# A nanobody against a bacterial DUF503 protein

The starting design is a nanobody (VHH) that lies across a patch of strands and loops on a bacterial DUF503 domain-containing protein. All structures here are computed, and every verdict on binding comes from a prediction about the interface, with nothing measured.

Target sequence: MIIGLRTVELFIPHAQSLKEKRQVLRRIKDRVKSKLNVSYSEIDHQDKWQRSCLGFVTIANRRVDIDRRLDSIIRIIEADDRVVVVEMEQEYL

Starting nanobody: EVQLVESGGGLVQAGGSLRLSCVASGITDGLDSMAWYRQPPGNERDWVATIYGDRPFYADSVKGRFTVSRDNAKNTLYLQMNSLEPEDTATYYCWDLSAHIWGQGTLVTVSS

In silico complex, binder last:
Amino acid sequence: MIIGLRTVELFIPHAQSLKEKRQVLRRIKDRVKSKLNVSYSEIDHQDKWQRSCLGFVTIANRRVDIDRRLDSIIRIIEADDRVVVVEMEQEYL
Amino acid sequence: EVQLVESGGGLVQAGGSLRLSCVASGITDGLDSMAWYRQPPGNERDWVATIYGDRPFYADSVKGRFTVSRDNAKNTLYLQMNSLEPEDTATYYCWDLSAHIWGQGTLVTVSS
């Protein structure tokens, strides 16, 4: 049993309020939830209009399955033209 | 308390260059993540460029022509604007992504 954690630092250049940021994050949330079995949360920058750090976690028996799921999340995020991925990290627990 | 003061705006002919500065005061830990926005006359404020930590990001309309940079020793954010077009005419604002503070703006006018 392996737990994978991916953290993603996001920049949201066109958001001019928390409401606009939440609309962008909700779109990402809905696409990830519809396609993948992962849990996630905003883990930093909750009060910032153009910044967010998202944490995604999943569990599997093999590292390759963890990697595939977490990489699919990054592709979903990068397909969104309202967000820029600044930095990402991954660790196994 | 953080205050931001923009300077370097002015009148320039199309194809010309300008360098904008934004001096931050009242900070204790240096600049974190900073951005340039611009407001064309009669329009809403548009994103121009951001330095997020050490990484620059640009709007498509300015990519390749504008360069954002930072000098932490002087607490100053810069915007080097080359190959200016009349559509770049706007008041340019500095923005602190953490403190949510705008500067007063500096006017750039590009004549044809």
């Amino acid at each position: 049993m392996i737990i994978g954690l991916r953290t993603v630092e996001l920049f949201i250049p066109h958001a001019q309020s928390l409401k606009e940021k939440r609309q962008v994050l909700r779109r990402i949330k809905d696409r990830v939830k519809s396609k993948l079995n992962v849990s996630y949360s905003e883990i930093d920058h909750q009060d910032k209009w153009q910044r967010s750090c998202l944490g995604f976690v999943t569990i599997a028996n093999r590292r390759v399955d963890i990697d595939r799921r977490l990489d699919s999340i990054i592709r979903i995020i990068e397909a969104d033209d309202r967000v820029v991925v600044v930095e990402m990290e991954q660790e196994y627990l | 308390e953080v205050q931001l003061v923009e300077s370097g705006g002015g009148l320039v002919q199309a194809g010309g260059s300008l360098r904008l500065s934004c001096v931050a005061s009242g900070i204790t830990d240096g600049l974190d993540s900073m951005a340039w926005y611009r407001q064309p006359p009669g329009n809403e404020r548009d994103w121009v460029a951001t330095i997020y930590g050490d990484r620059p990001f640009y709007a498509d309309s300015v990519k390749g022509r504008f360069t954002v940079s930072r000098d932490n020793a002087k607490n100053t954010l810069y915007l080097q604007m080359n190959s200016l077009e009349p559509e770049d005419t706007a008041t340019y604002y500095c923005w602190d992504l953490s403190a949510h503070i705008w500067g007063q703006g500096t006017l750039v006018t590009v004549s044809s």

Numbering runs sequentially along each chain and follows no antibody scheme.

The nanobody's W47, T50, Y52 and L97 surround the target's F11. Y52, in CDR2, also hydrogen-bonds to target E9 and R51, while nearby R55 and F57 meet the strand carrying V84 and V86. Framework Y37 bonds to the backbone of target P13. In CDR3, W95, S98 and H100 engage the target's K48–R51 stretch, and D32 in CDR1 forms a salt bridge with R51.

This design is the current lead until a candidate displaces it. Edits always refer to the nanobody.

## 1. Y52→R/H100→Q

With Y52→R/H100→Q, the candidate is far less likely to bind than the current lead, by the model. No reliable pose emerges. Y52 lies against target E9, F11, R51 and V86, and H100 rests on K48 and W49. Both rings are gone, and arginine may bring unwelcome positive charge near R51, but the two effects cannot be separated.

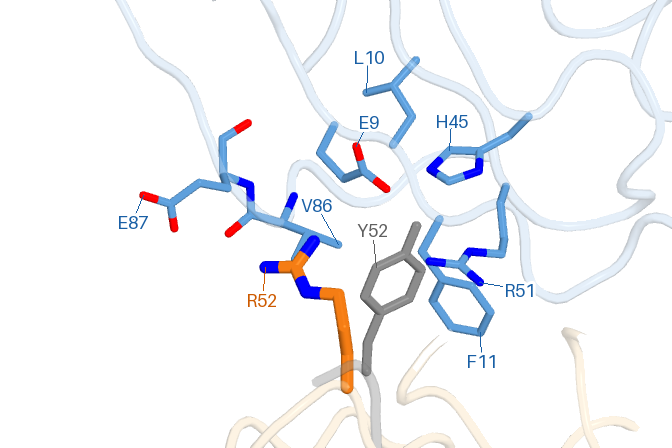
Y52→R laid onto the earlier pose near target E9, F11, R51 and V86, with the old side chain gray, the new one orange and target residues blue. In every panel, a dashed line is a polar contact in that particular model; only those that persist from model to model count as bonds in the text.

## 2. D32→Y/R55→K/S98→D

The edits D32→Y/R55→K/S98→D make binding more likely, by the model. Position 32 gives up its salt bridge to target R51, and the tyrosine finds no steady partner. D98 takes over that bridge, replacing serine's hydrogen bond while keeping the backbone bond to K48. K55 retains the bond to the V86 backbone and adds a salt bridge with E87.

Better charge pairing is a plausible explanation, though no edit earns individual credit. All three carry forward in the current lead.

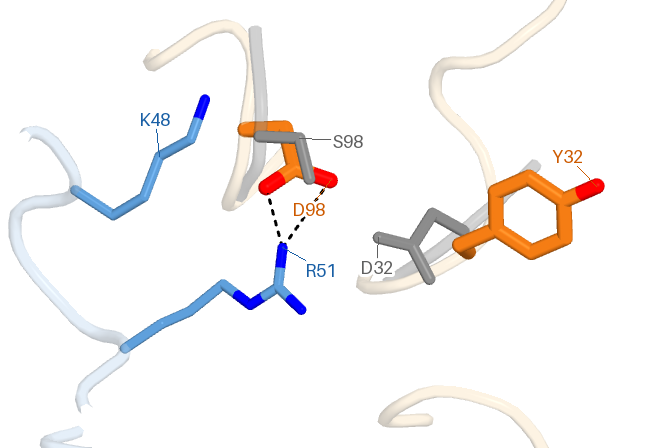
S98→D and D32→Y beside target K48 and R51.

## 3. Y52→F/H100→N

The model rates Y52→F/H100→N much less likely to bind. Phenylalanine still touches target F11, R51 and V86 but, lacking a hydroxyl, cannot hydrogen-bond to E9 or R51. N100 only grazes W49, losing histidine's bond to that backbone and its contact with K48. Nanobody D98 also releases the K48 backbone. S33 gains a bond to R51, apparently too little to offset losses at two sites.

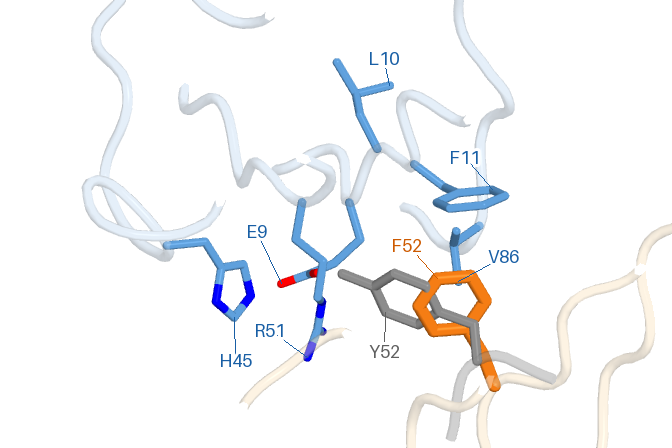
Y52→F among target E9, F11, R51 and V86.

## 4. S33→E/L97→G/H100→N

Predicted binding becomes far less likely with S33→E/L97→G/H100→N. The model cannot place this candidate with confidence. In the current lead, S33 merely brushes target R51, whereas L97 fits against F11, Q50 and R51. Glycine removes that hydrophobic side chain and may loosen CDR3, just as the loop also loses its histidine.

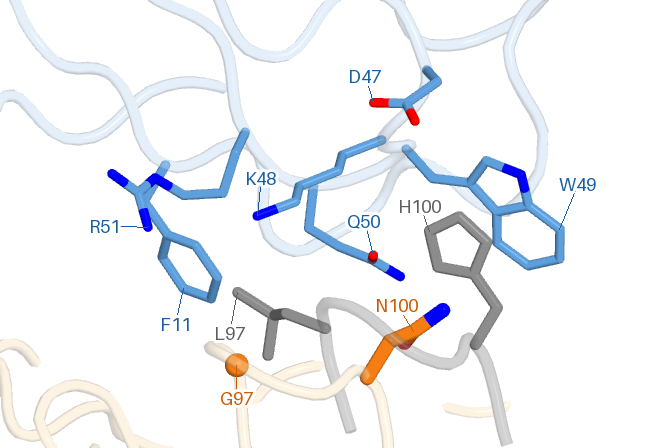
L97→G and H100→N near target F11, K48, W49, Q50 and R51.

## 5. S33→D/Y52→Q/D98→Y

S33→D/Y52→Q/D98→Y leaves the nanobody much less likely to bind, by the model. Its position on the target is uncertain. Tyrosine at 98 cannot form the salt bridge with target R51, and glutamine at 52 offers F11 and V86 a more polar neighbor. An acid added at 33 does not rescue the combination.

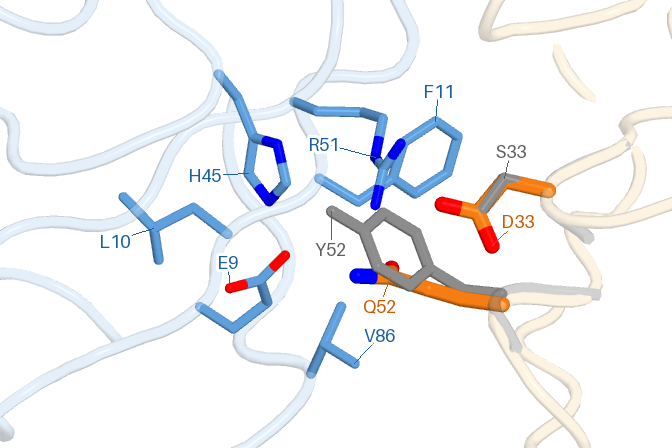
Y52→Q and S33→D laid onto the earlier pose near target E9, F11, R51 and V86.

## 6. Y52→L/D98→R/H100→D

For Y52→L/D98→R/H100→D, the computed likelihood of binding falls sharply. There is no dependable pose to inspect. Arginine replaces the acid paired with target R51, so repulsion is a reasonable suspicion. Leucine also forfeits the hydrogen bonds of Y52, and aspartate removes the ring lying against target W49.

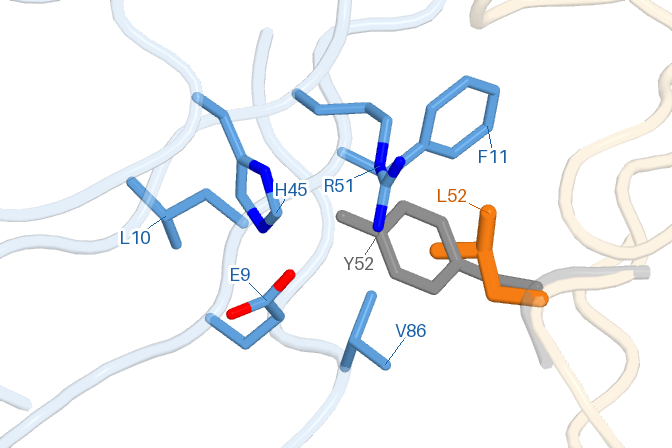
Y52→L laid onto the earlier pose among target E9, F11, R51 and V86.

## 7. S33→T/D98→A

The pair S33→T/D98→A is far less likely to bind, according to the model. Again the pose is unresolved. Threonine adds just a methyl group at the fringe of the interface, whereas alanine removes the carboxylate facing target R51. The missing salt bridge is the likelier cause, although the threonine may contribute.

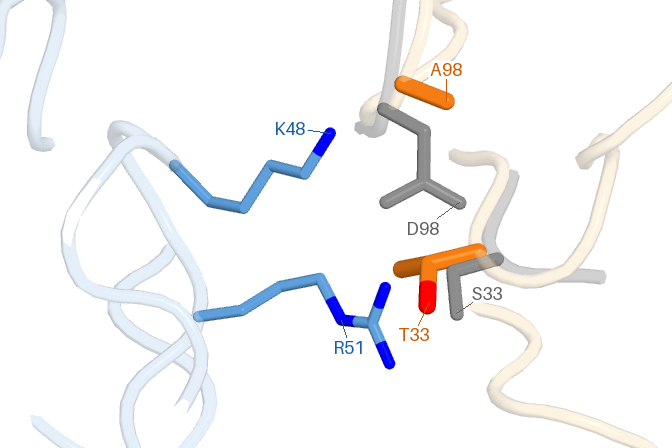
D98→A and S33→T laid onto the earlier pose beside target K48 and R51.

## 8. F57→L/W95→R

By the model, F57→L/W95→R is more likely to bind than the current lead. Phenylalanine touches target V84 and V86, while leucine shifts to F11 and V84, and nanobody W47 now reaches V84 too. The smaller side chain may let this hydrophobic cluster settle together.

R95 keeps the hydrogen bond to target Q50 but surrenders tryptophan's packing against W49 and Q50. Elsewhere in CDR3, L97 leaves R51, and D98 and H100 lose their hold on K48. Given these losses, the contacts explain the gain only in part. The candidate becomes the current lead, carrying both edits.

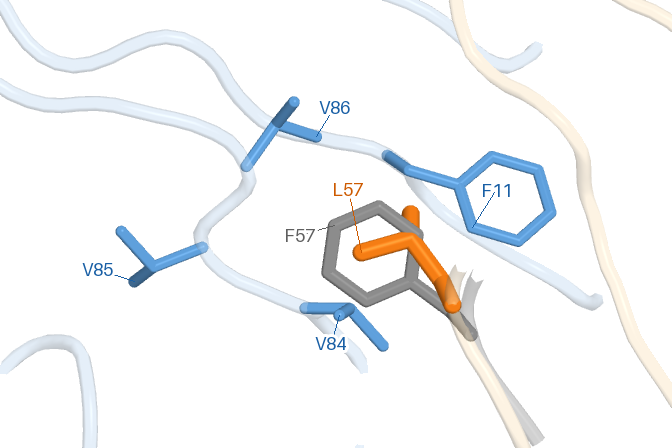
F57→L beside target F11, V84 and V86.

## 9. K55→W/L57→M

Binding is much less likely, by the model, after K55→W/L57→M. Tryptophan still leans on target V86 but lacks lysine's hydrogen bond to its backbone. Methionine keeps F11 and trades V84 for V86. The lost bond, the added bulk or the withdrawal from V84 could each play a part.

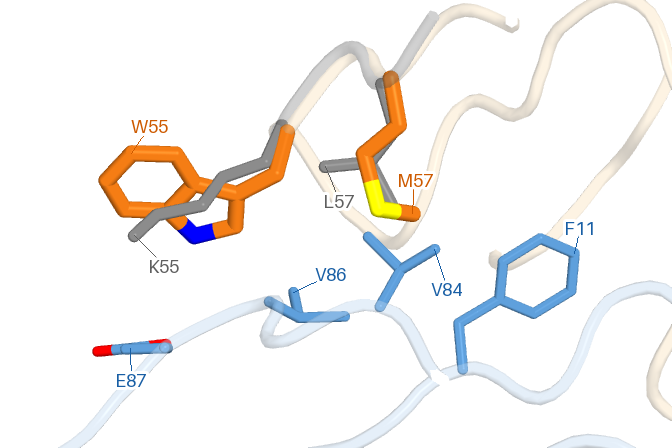
L57→M and K55→W near target F11, V84, V86 and E87.

## 10. K55→N/H100→W

The model finds K55→N/H100→W far less likely to bind. The shorter N55 touches target V86 without bonding to its backbone. W100 spreads across Q16, W49 and Q50 but loses histidine's bond to the W49 backbone. Broader contact seems a poor exchange here for well-placed polar groups.

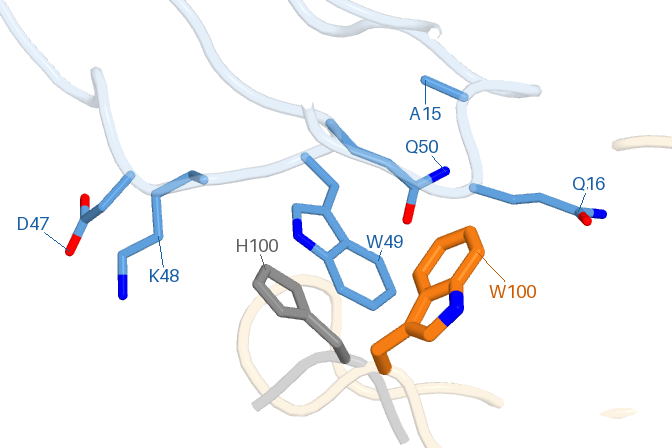
H100→W beside target Q16, W49 and Q50.

## 11. K55→R/R95→K/D98→P

With K55→R/R95→K/D98→P, the modelled prospect of binding drops steeply. No convincing pose is found. The first two edits preserve charge, and arginine at 55 reaches the target's V86 backbone in the starting design. Suspicion therefore falls mainly on proline, which removes the acid facing R51 and constrains the CDR3 backbone.

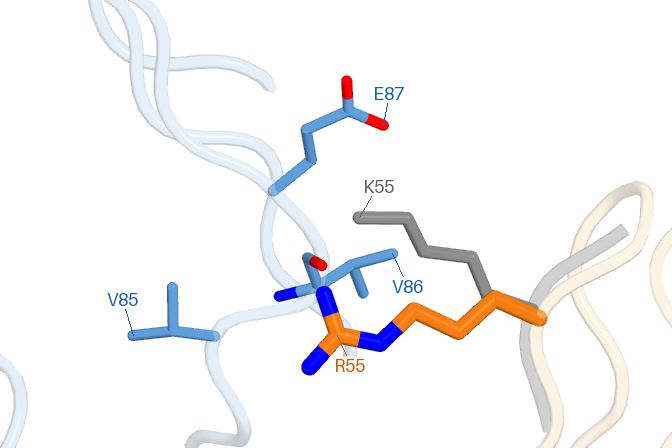
K55→R laid onto the earlier pose beside target V85, V86 and E87.

## 12. Y32→R/Y52→D/D98→S

Y32→R/Y52→D/D98→S is also much less likely to bind, by the model. Its placement is unreliable. In the current lead, all three original residues touch target R51, including Y32, which has come to rest against it. The edits put a like charge nearby, remove the salt bridge from 98 and bring an acid toward target E9. Serine at 98 supports a pose in the starting design, so it is probably not the whole explanation.

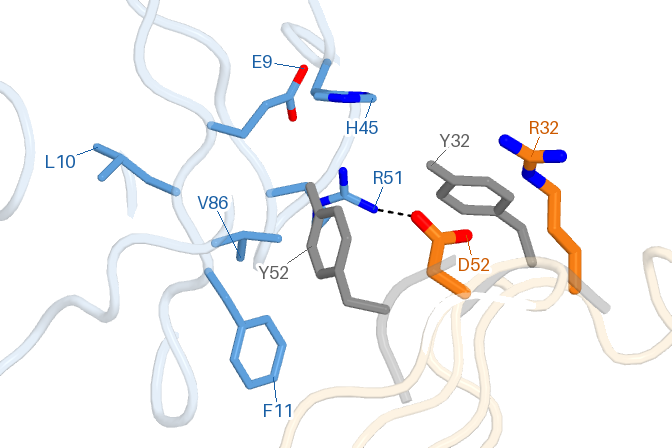
Y52→D and Y32→R near target E9, F11, R51 and V86.

## 13. Y52→D/L57→Y/R95→H

The candidate Y52→D/L57→Y/R95→H comes out far less likely to bind in the prediction. The model settles on no clear arrangement. Aspartate is poorly suited to covering target F11 and V86, tyrosine may crowd the space by V84, and histidine may fall short of Q50. These remain inferences from the current lead's contacts.

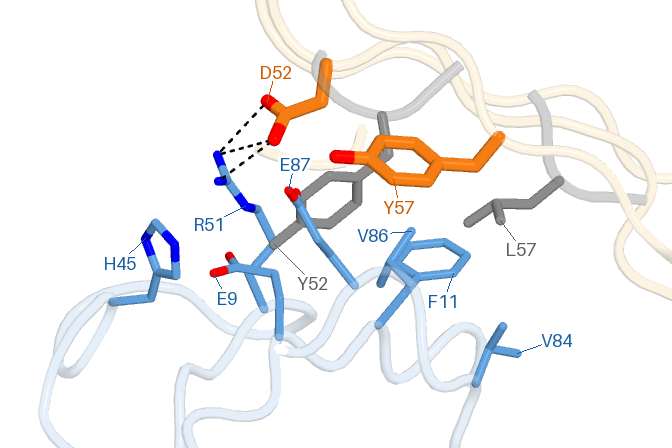
Y52→D and L57→Y near target E9, F11, R51, V84 and V86.

## 14. Y32→R/Y52→R

Under Y32→R/Y52→R, the model considers binding much less likely. It offers no trustworthy pose. Both tyrosines flank target R51, so replacing them with arginine would concentrate positive charge there. The nearby target E9 might pair with R52, but that possibility does not save the candidate.

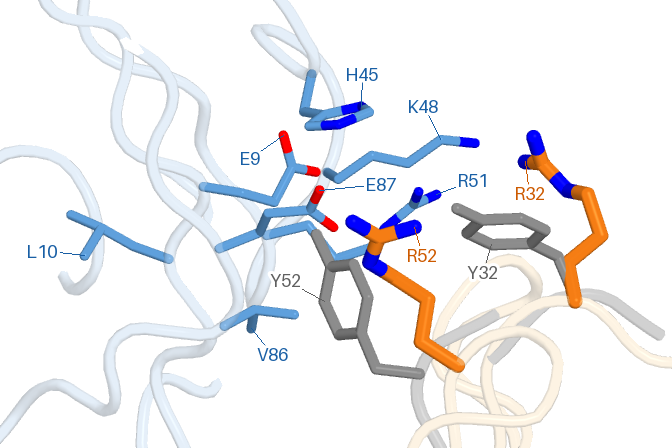
Y52→R and Y32→R laid onto the earlier pose near target E9, R51 and V86.

## 15. T50→S/Y52→V/L97→I

T50→S/Y52→V/L97→I is about as likely to bind as the current lead, by the model. All three new residues still touch target F11. V52 keeps V86 but loses E9 and R51 altogether, while I97 adds Q50. Nanobody L57 extends to V86, and K55 loses its bond to that residue's backbone.

Neither the hydrogen bonds of Y52 nor that of K55 are therefore indispensable, which tempers the reading of candidates 3, 9 and 10. Rearranged hydrophobic packing may compensate here. The current lead stays in place.

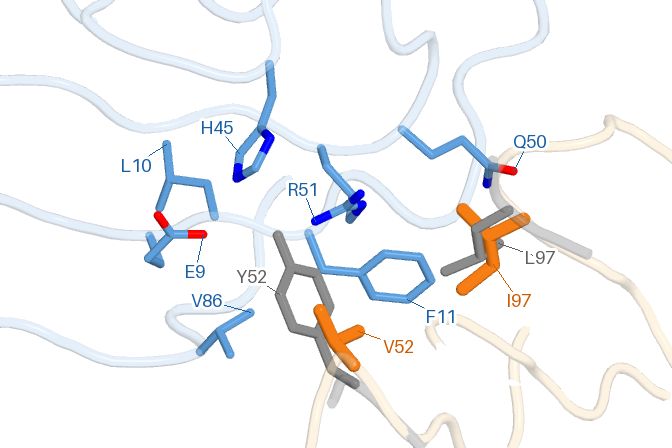
Y52→V and L97→I among target E9, F11, Q50, R51 and V86.

## 16. Y32→S/D98→T

The model judges Y32→S/D98→T far less likely to bind. The pose is again in doubt. Serine removes the ring resting against target R51, and threonine, though polar, cannot pair with its charge. Together they probably leave that arginine with too little support.

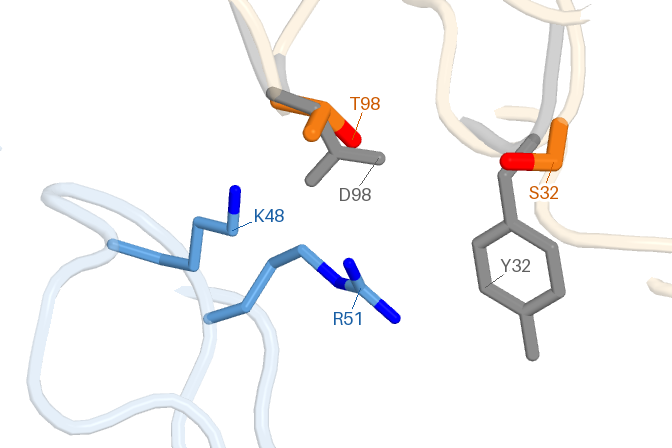
D98→T and Y32→S laid onto the earlier pose beside target K48 and R51.

## 17. L97→H/H100→I

After L97→H/H100→I, binding is much less likely by the model's estimate. H97 still touches target F11, and I100 still touches W49. However, isoleucine's side chain cannot hydrogen-bond to the W49 backbone, and histidine brings polarity to a hydrophobic contact. The partners are unchanged, but the chemistry appears to suit them less well.

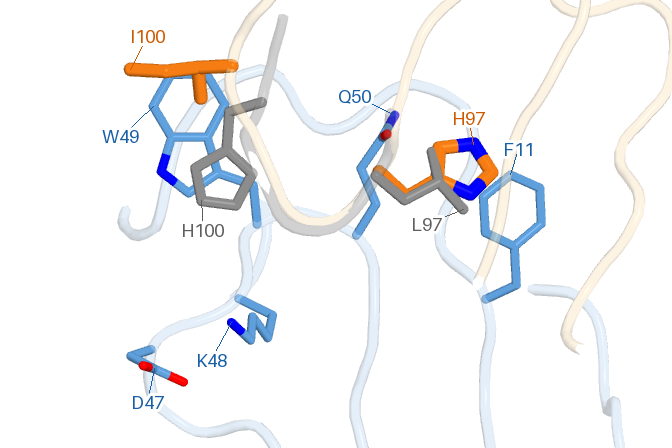
L97→H and H100→I beside target F11, W49 and Q50.

## The final design

The best design overall is candidate 8, which differs from the start by D32→Y/R55→K/F57→L/W95→R/S98→D. By the model, it is far more likely to bind than the starting design, and its predicted interface is confident.

Final nanobody: EVQLVESGGGLVQAGGSLRLSCVASGITDGLYSMAWYRQPPGNERDWVATIYGDKPLYADSVKGRFTVSRDNAKNTLYLQMNSLEPEDTATYYCRDLDAHIWGQGTLVTVSS

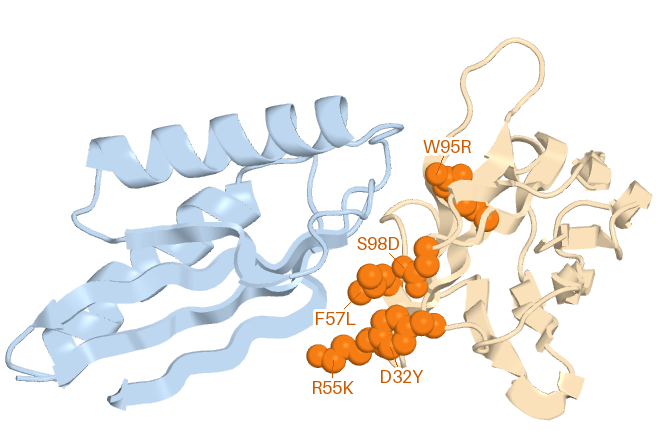
The whole final complex, with the target pale blue, the nanobody pale orange and the side chains that differ from the start as orange spheres.

## What this target wants from a binder

The predictions favor a largely hydrophobic cover for the target's F11, V84 and V86, supplied by nanobody W47, T50, Y52, L57 and L97. Tyrosine at 52 also reaches target E9 and R51, although valine is tolerated alongside serine at 50 and isoleucine at 97. Candidates with charged residues or glutamine at 52 all fare badly, as do those with phenylalanine or leucine there and H100 replaced.

At target R51, the predictions favor aspartate at nanobody position 98, with Y32 alongside. Every candidate that removes this aspartate loses a reliable pose, and added positive charge around R51 is best avoided.

Around the rim, they favor side chains able to hydrogen-bond: H100 to the target's W49 backbone, R95 to Q50, K55 to the V86 backbone, and Y37, never varied, to Q50 and the P13 backbone. Every candidate that replaces H100 is predicted to be far less likely to bind. Because all edits come in combination, these are preferences drawn from recurring patterns, and no single residue's contribution is isolated.